# Reworking a nanobody against a RelE/ParE family toxin

The starting design was a nanobody that lay across several strands of its target, with CDR3 reaching two neighboring loops. That target was a RelE/ParE family toxin from a type II toxin-antitoxin system of Phaeodactylibacter.

Target sequence: MVKKYKVRITPKARQDLSQIVQYLRRSESNTVATNVKRGIMEAIGRLETYPESHEAFKEISTEQVVFRRMLKWEYKIVYTVDKEELVVLVVKIYHSHQRQEEIIDELKS

Starting nanobody: DVQLQASGGGSVQAGGSLRLSCVASQNIFSFFTLGWYRQVPGSQRERVALIFGDVTNYAGSVEGRFTISRDNAKNSIYLQMNNLKPEDSAVYYCRAGHSDSYWGQGTQVTVSS

Predicted starting complex, target first:
């Protein structure tokens, strides 16, 4: 039986996405920004099934918190899974060129 | 080893109010599903209220009377319980969940007629 998860984006991750969209509007076009936003949101939506099929993000996971990571194009989407309440929380969205130690520091704060 | 400390229970007459608090030992609330559950002896633990991301969800029996809230700076969640009824009497537990669940020890709420 395939379990269906409620997928939600934290306020911080929503801010991340807004910043990506704003950057793309300035550096590319409104069309590119809209397409990237839609693609990221569609990828996030697919986490409602089999959210544990993506690899654990061991570099930032701790004994207390297991983070998972999904790729969409050059964007990385970091999330957690609550198997009891069937909830996926997207906690960070970032471009692959962003330094990983900054991401780790932010998630630990 | 995440520890949750629940407090704020007590005895109150029907119609009264109580506010429950749950404090986490570590700064982890942003990444978890957080919630309050309650249990009377001999029954299964039931969900009362959840908060995940910016969404809240309530059991039908408490909707409009109870409010869950979160203060990430204090690593705390709260349950404001208004217009309490005798059927709200139970041990209340807080939970922080991801792949495993972390539970508080519980705090007793007793509502008298």
């Amino acid at each position: 039986m395939v379990k269906k998860y409620k997928v939600r984006i934290t306020p911080k991750a929503r801010q991340d996405l807004s910043q990506i969209v704003q950057y793309l509007r300035r550096s590319e076009s409104n069309t590119v920004a809209t397409n990237v936003k839609r693609g990221i949101m569609e990828a996030i939506g697919r986490l409602e099934t089999y959210p544990e099929s993506h690899e654990a993000f061991k570099e930032i996971s701790t004994e207390q918190v297991v983070f998972r990571r999904m790729l969409k194009w050059e964007y990385k989407i970091v999330y957690t899974v609550d198997k009891e309440e069937l909830v996926v929380l997207v906690v960070k969205i970032y471009h692959s060129h962003q330094r990983q130690e900054e991401i780790i520091d932010e998630l630990k704060s | 080893d995440v520890q949750l400390q629940a407090s704020g229970g007590g005895s109150v007459q029907a119609g009264g109010s109580l506010r429950l608090s749950c404090v986490a030992s570590q700064n982890i609330f942003s990444f978890f599903t957080l919630g309050w559950y309650r249990q009377v002896p001999g029954s299964q633990r039931e969900r009362v209220a959840l908060i995940f991301g910016d969404v809240t969800n309530y059991a039908g029996s408490v909707e409009g009377r109870f409010t869950i809230s979160r203060d990430n700076a204090k690593n705390s969640i709260y349950l404001q319980m208004n217009n309490l009824k005798p059927e709200d009497s139970a041990v209340y537990y807080c939970r922080a969940g991801h792949s495993d669940s972390y539970w508080g020890q519980g705090t007793q709420v007793t509502v008298s007629s």

All structures and binding changes here came from a model's prediction of each variant's interface, and none was measured. Numbering is sequential along each chain, without an antibody scheme.

In CDR1, Phe31 rested on a hydrophobic patch formed by the toxin's Val65, Phe67, Val91 and Leu107. In CDR2, Phe52 lay against the toxin's Arg8 and Val87. The nanobody's Thr33, Tyr37, Arg47, Arg95 and Ser101 gathered around an acidic target loop bearing Asp82, Glu84 and Glu85, while His98 and Ser99 of CDR3 formed backbone hydrogen bonds with the toxin's Lys83 and Val81.

Each mutant was built on and compared with the reference, meaning the best design up to that point.

## p.Gly53Pro/p.Arg95Tyr

Gly53 in CDR2 only grazed the toxin's Leu89, whereas Arg95 in CDR3 formed salt bridges with target Asp82 and Glu84. Replacing them with proline and tyrosine was predicted to be strongly deleterious, and the starting design remained the reference.

The model could not place this mutant with confidence. Losing a positive charge beside the acidic loop was a plausible cause, but proline could also have distorted CDR2.

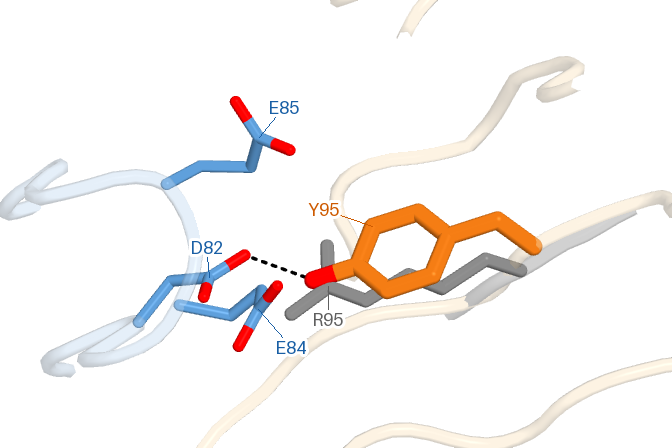
The p.Arg95Tyr site, with the old side chain in gray, the new one in orange, and target Asp82, Glu84 and Glu85 in blue. In every panel, a dashed line is a polar contact in that particular model; the text goes by what most predictions agree on, which may be fewer bonds.

## p.Val55Thr/p.Asp100Asn

The nanobody's Val55 leaned on target Arg8, and its Asp100 had no stable partner. This pair of replacements ranked better and became the reference.

Thr55 hydrogen-bonded to Arg8, and Asn100 to the backbone of target Glu63. Threonine adds a hydroxyl while keeping roughly valine's shape, and asparagine swaps a negative charge for a hydrogen bond donor. Either or both could have produced the gain.

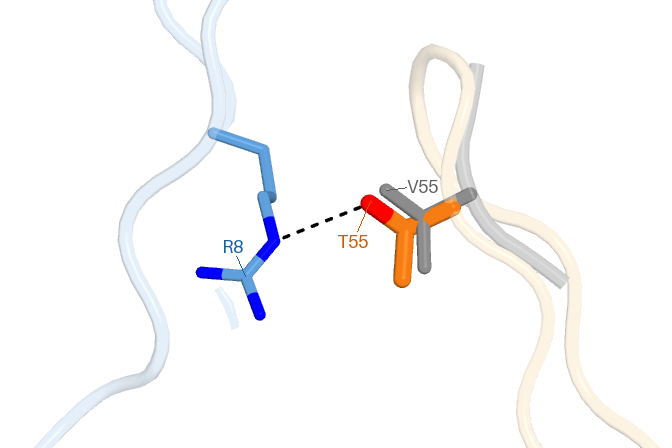
The p.Val55Thr replacement beside target Arg8.

## p.Ser101His

Ser101 in CDR3 made a hydrogen bond to the toxin's Glu84. Histidine in its place was predicted to weaken binding and was not kept.

His101 hardly met Glu84, and the bond was gone. The larger ring probably could not put a donor where the short hydroxyl had been.

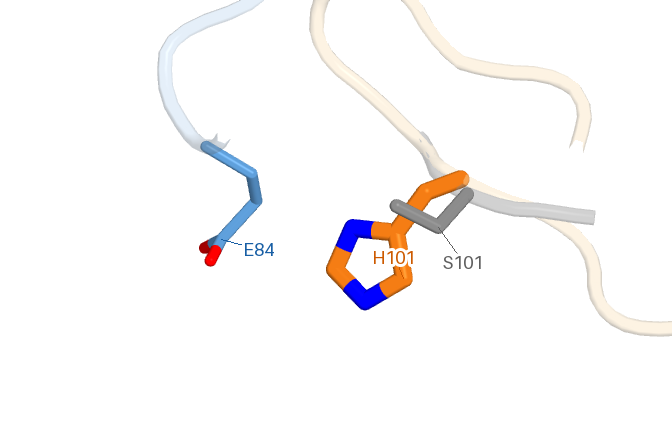
A close view of p.Ser101His with target Glu84.

## p.Asp54Gln/p.Tyr102Val

In the reference, the nanobody's Asp54 sat against target Pro11 and its Tyr102 against target Gln64. The double replacement was predicted to be neutral, so the reference stood.

Gln54 and Val102 kept the same partners, and Gln64 picked up contacts with the nanobody's Val2 and His98. Neither the charge nor the aromatic ring seemed essential, although opposing effects could have canceled.

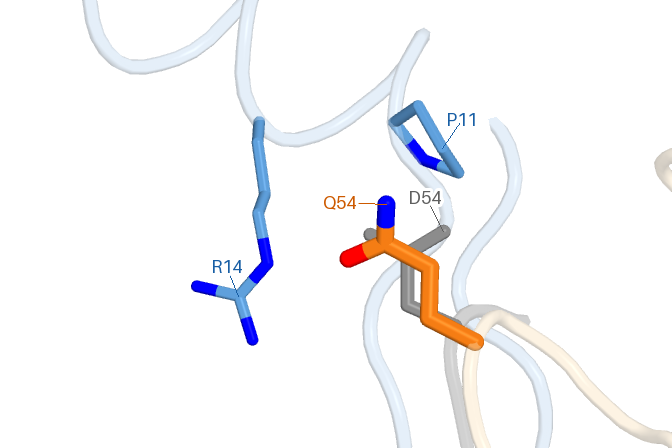
The p.Asp54Gln replacement with target Pro11 and Arg14.

## p.Asn57Ala

Asn57 in CDR2 had no lasting contact with the toxin. The alanine mutant ranked about the same and was set aside.

Ala57 found no partner either, though the nanobody's Phe31 gained contact with target Val65. Trimming an unengaged side chain apparently cost little.

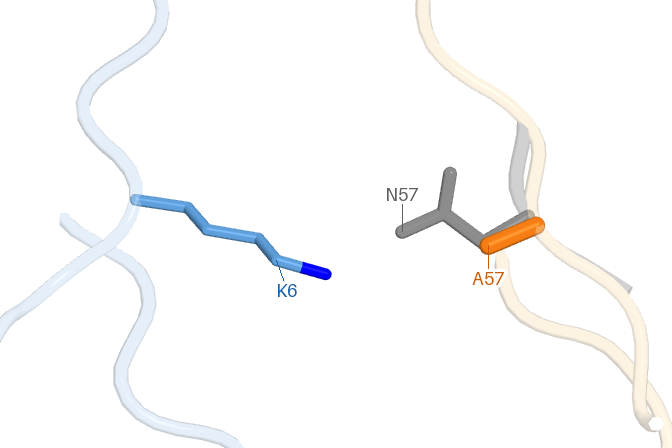
The p.Asn57Ala site and target Lys6.

## p.Ser99Phe

Ser99 in CDR3 paired its backbone with that of target Val81. Phenylalanine here was computed to be unfavorable, and serine stayed.

No reliable bound arrangement emerged, so there were no new contacts to explain the result. A bulky ring may have been hard to fit where the two backbones ran so close.

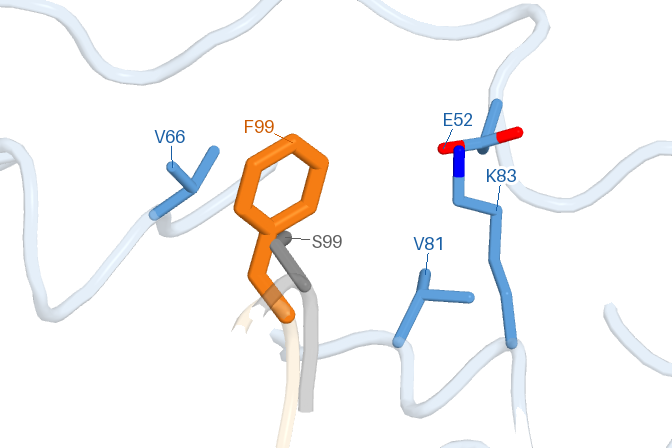
The p.Ser99Phe replacement among target Glu52, Val66, Val81 and Lys83.

## p.Ser30Phe/p.Phe32Trp

In CDR1, Ser30 skimmed the toxin's Thr10, Leu89 and Val91, while Phe32 rested on target Val65. Enlarging both gave a predicted loss, and neither replacement was retained.

Phe30 settled against Thr10, but Trp32 left Val65 and only brushed Leu89. Between them, Phe31 lost its contact with target Leu107. The added bulk may have shifted the loop on the hydrophobic patch, though the two replacements could not be judged separately.

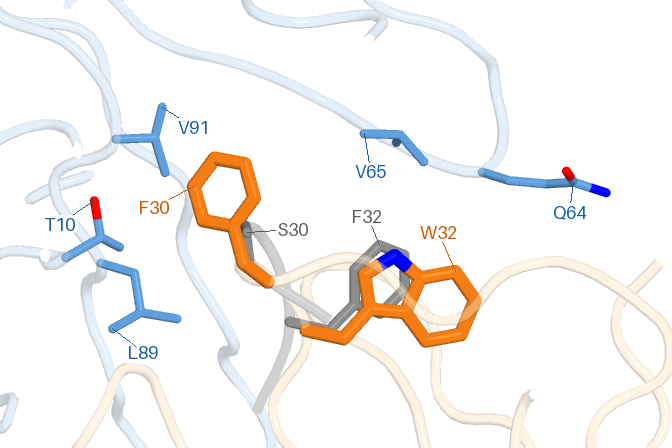
The p.Ser30Phe/p.Phe32Trp pair with target Thr10, Gln64, Val65, Leu89 and Val91.

## p.Asn57Glu

The nanobody's Asn57, still without a steady partner, was next replaced by glutamate. This was predicted to strengthen binding, and Glu57 joined Thr55 and Asn100 in the reference.

The new side chain lay against the toxin's Lys6 and formed a salt bridge with it. Since alanine had made no difference, the benefit likely came from adding this charge pair and not from removing asparagine.

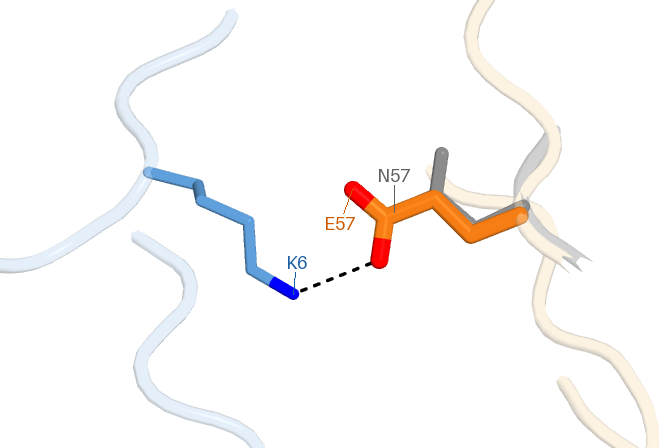
The p.Asn57Glu replacement beside target Lys6.

## p.Phe31Leu/p.Thr55Ile

The nanobody's Phe31 contacted target Val65, Phe67 and Val91, with a backbone hydrogen bond to target Thr80, while its Thr55 bonded to target Arg8. The mutant with leucine and isoleucine ranked far worse and was discarded.

Leu31 lost Val65 but kept the other partners. Ile55 touched Arg8 without a hydrogen bond, and new CDR3 contacts with target Gln64 and Val66 did not compensate. Poorer coverage of the hydrophobic patch, the missing hydroxyl, or both might have been responsible.

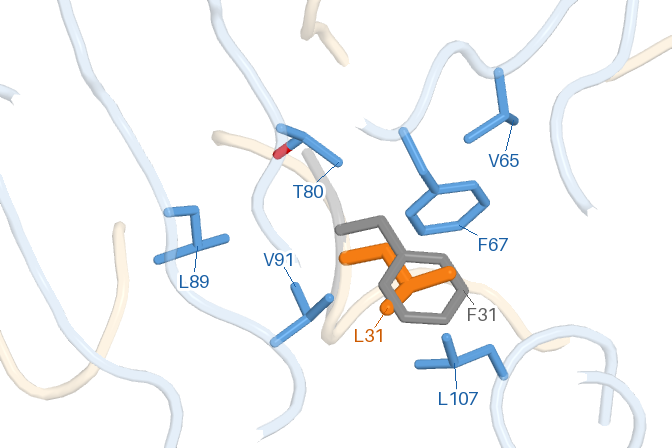
The p.Phe31Leu site with target Val65, Phe67, Thr80, Leu89, Val91 and Leu107.

## p.Phe31Tyr

Here the nanobody's Phe31, lying on target Val65, Phe67 and Val91, was replaced alone by tyrosine. Predicted binding was essentially unchanged, and the reference kept phenylalanine.

Tyr31 met target Val65, Phe67 and Thr80 and preserved the backbone hydrogen bond. The patch seemed to accept a similar aromatic ring without rewarding its hydroxyl.

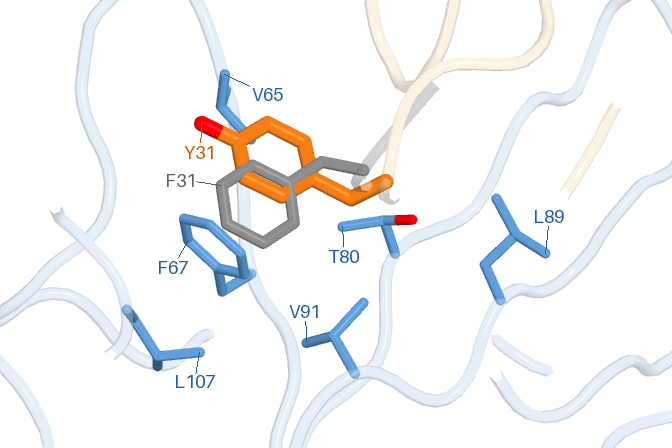
The p.Phe31Tyr replacement among target Val65, Phe67, Thr80, Leu89, Val91 and Leu107.

## p.Thr55Ile/p.Ser99Lys

Both of these nanobody positions made hydrogen bonds, Thr55 to target Arg8 and Ser99 through its backbone to target Val81. The combination was predicted to be deleterious and was dropped.

Ile55 again merely leaned on Arg8. Lys99 lost the backbone pairing and scarcely reached target Val66 and Val81, while neighboring His98 lost its bond to target Gln64. A long side chain at position 99 may have displaced CDR3, in line with the phenylalanine result, but isoleucine could have contributed too.

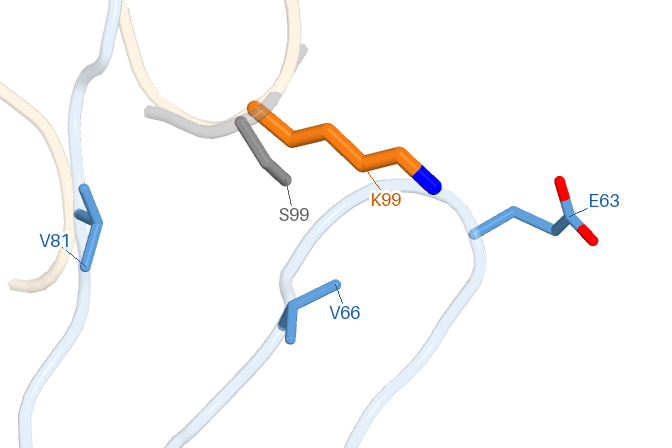
A close view of p.Ser99Lys with target Glu63, Val66 and Val81.

## p.Ser30Gly

Ser30 in CDR1 made only glancing contact with the toxin's Thr10, Leu89 and Val91. Removing its side chain was predicted to be neutral, leaving the reference as it was.

Gly30 stayed just as loosely associated with those residues, which suggested that the serine hydroxyl had contributed little.

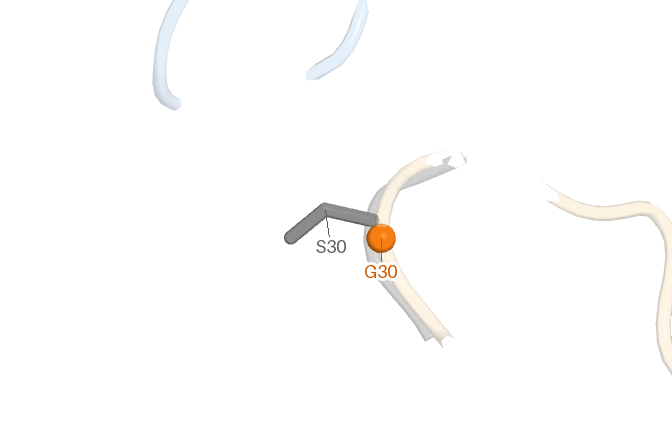
The p.Ser30Gly site, with no target residue near enough to be drawn.

## p.Arg95Gln

The nanobody's Arg95, salt-bridged to target Asp82 and Glu84, was replaced by glutamine. The result was a large predicted loss, and arginine stayed.

As with the earlier mutant containing Tyr95, the model found no convincing placement. This time the effect belonged to a single replacement. Glutamine is polar but shorter and uncharged, so the acidic loop probably needed arginine's charge, its reach, or both.

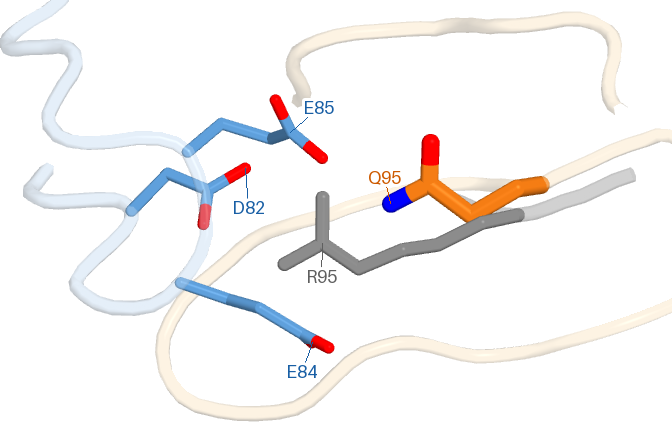
The p.Arg95Gln replacement with target Asp82, Glu84 and Glu85.

## p.His98Ser

His98 in CDR3 hydrogen-bonded to the backbone of target Gln64 and rested against target Val65. Serine in its place was computed to be favorable and was carried into the reference.

Ser98 itself only grazed the toxin, around Gln64, Val65 and Thr80 through Lys83. Its neighbor Ser99, however, now lay against target Val66 and hydrogen-bonded to that residue's backbone. A smaller side chain may have let CDR3 settle more closely, outweighing the contacts that histidine had supplied.

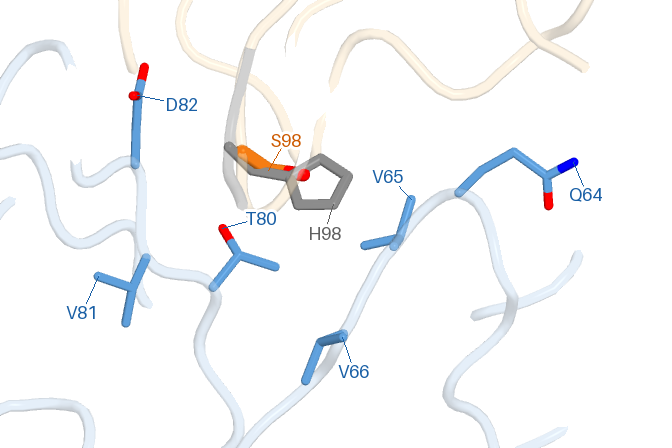
The p.His98Ser site with target Gln64, Val65, Val66, Thr80, Val81 and Asp82.

## p.Gly97Asn

Gly97 in CDR3 lay just within reach of the toxin's Asp82. The asparagine mutant ranked worse and was not adopted.

Asn97 pressed against Asp82 and hydrogen-bonded to it, but the nanobody's Arg95 switched its salt bridge from Asp82 to target Glu85. Its Thr33 and Arg47 also lost packing against the acidic loop. The new bond apparently came at the expense of a more valuable network.

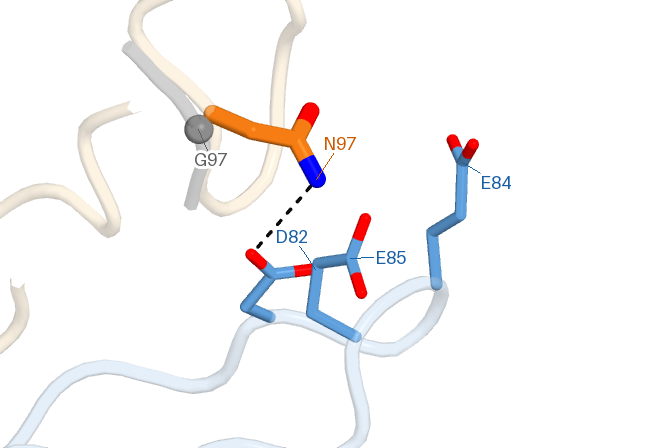
The p.Gly97Asn replacement beside target Asp82, Glu84 and Glu85.

## p.Ser98Tyr

The nanobody's Ser98, in light contact around target Val65 and Val81, was replaced by tyrosine. This was predicted to weaken binding greatly, so serine remained.

Tyr98 lay on target Gln64 and Val65 and bonded to the Gln64 backbone, much as histidine had. Meanwhile, the nanobody's Ser99 and Asn100 lost their hydrogen bonds to the backbones of target Val66 and Glu63. Both ring-bearing residues ranked below serine, suggesting that bulk here kept the rest of the loop from seating well.

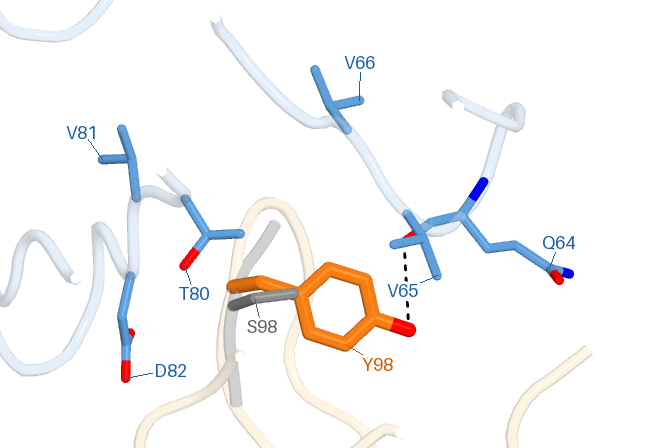
The p.Ser98Tyr site with target Gln64, Val65, Val66, Thr80, Val81 and Asp82.

## p.Ser99Ala

By now the nanobody's Ser99 touched target Val66, hydrogen-bonded to its backbone and still paired with target Val81. Alanine ranked about the same and was not carried forward.

Ala99 lost the hydroxyl's bond but kept the Val66 contact and the backbone pairing. Set beside the phenylalanine and lysine mutants, this suggested that small size mattered more than the hydroxyl.

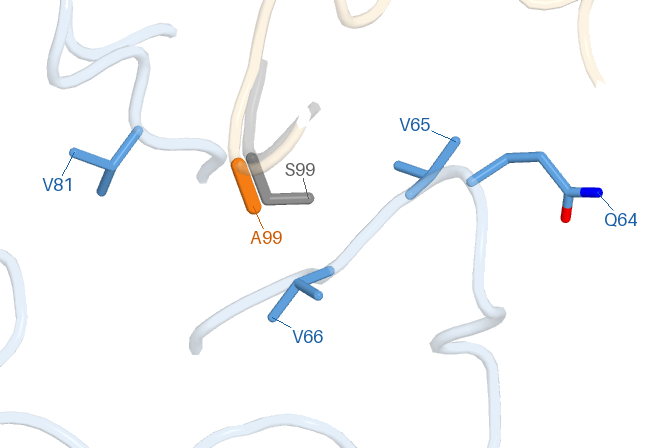
A close view of p.Ser99Ala with target Gln64, Val65, Val66 and Val81.

## p.Phe31Tyr in the Ser98 background

In the current reference, the nanobody's Phe31 contacted target Phe67, Val91 and Leu107, with its backbone bonded to target Thr80. Tyrosine was again predicted to be neutral, and the reference did not change.

Tyr31 kept all these contacts and added a hydrogen bond to the Leu107 backbone. That bond may only have repaid the cost of taking the hydroxyl out of water.

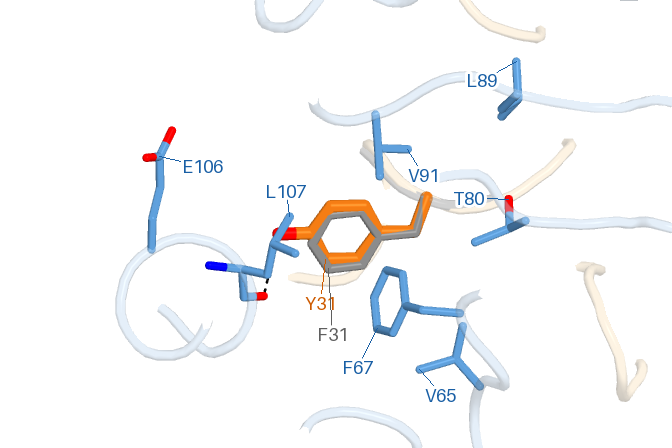
The p.Phe31Tyr site with target Val65, Phe67, Thr80, Leu89, Val91, Glu106 and Leu107.

## The final design: p.Val55Thr/p.Asn57Glu/p.His98Ser/p.Asp100Asn

The best design overall carried these four replacements. It ranked far better than the starting nanobody, and its interface was predicted with confidence.

Final nanobody: DVQLQASGGGSVQAGGSLRLSCVASQNIFSFFTLGWYRQVPGSQRERVALIFGDTTEYAGSVEGRFTISRDNAKNSIYLQMNNLKPEDSAVYYCRAGSSNSYWGQGTQVTVSS

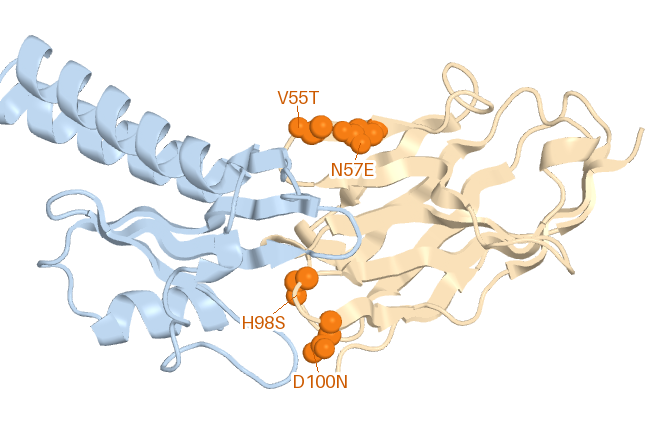
The whole final complex, with the target in pale blue, the nanobody in pale orange and the side chains that differ from the start as orange spheres.

## What this toxin wants from a binder

At the toxin's acidic loop, the predictions favored positive charges and hydrogen bond donors. The nanobody's Arg95, paired with target Asp82, had the clearest support, and serine was preferred to histidine at position 101. Its Thr33, Tyr37 and Arg47 completed this network but were never varied.

On the hydrophobic patch, the predictions favored an aromatic ring at binder position 31, with phenylalanine and tyrosine about equal. Along the strand bearing target Lys6 and Arg8, where the nanobody's Phe52 lay, they favored an acidic residue at binder position 57. Polar Thr55 and Asn100 were favored as a pair, reaching target Arg8 and the Glu63 backbone.

In CDR3, the predictions favored small residues: glycine at 97, serine at 98, and serine or alanine at 99, preserving the backbone pairing with target Val81. They argued against adding bulk to that stretch, enlarging binder positions 30 and 32 together, combining Leu31 with Ile55, or removing the charge of Arg95. A new contact was generally a poor trade when neighboring residues lost theirs.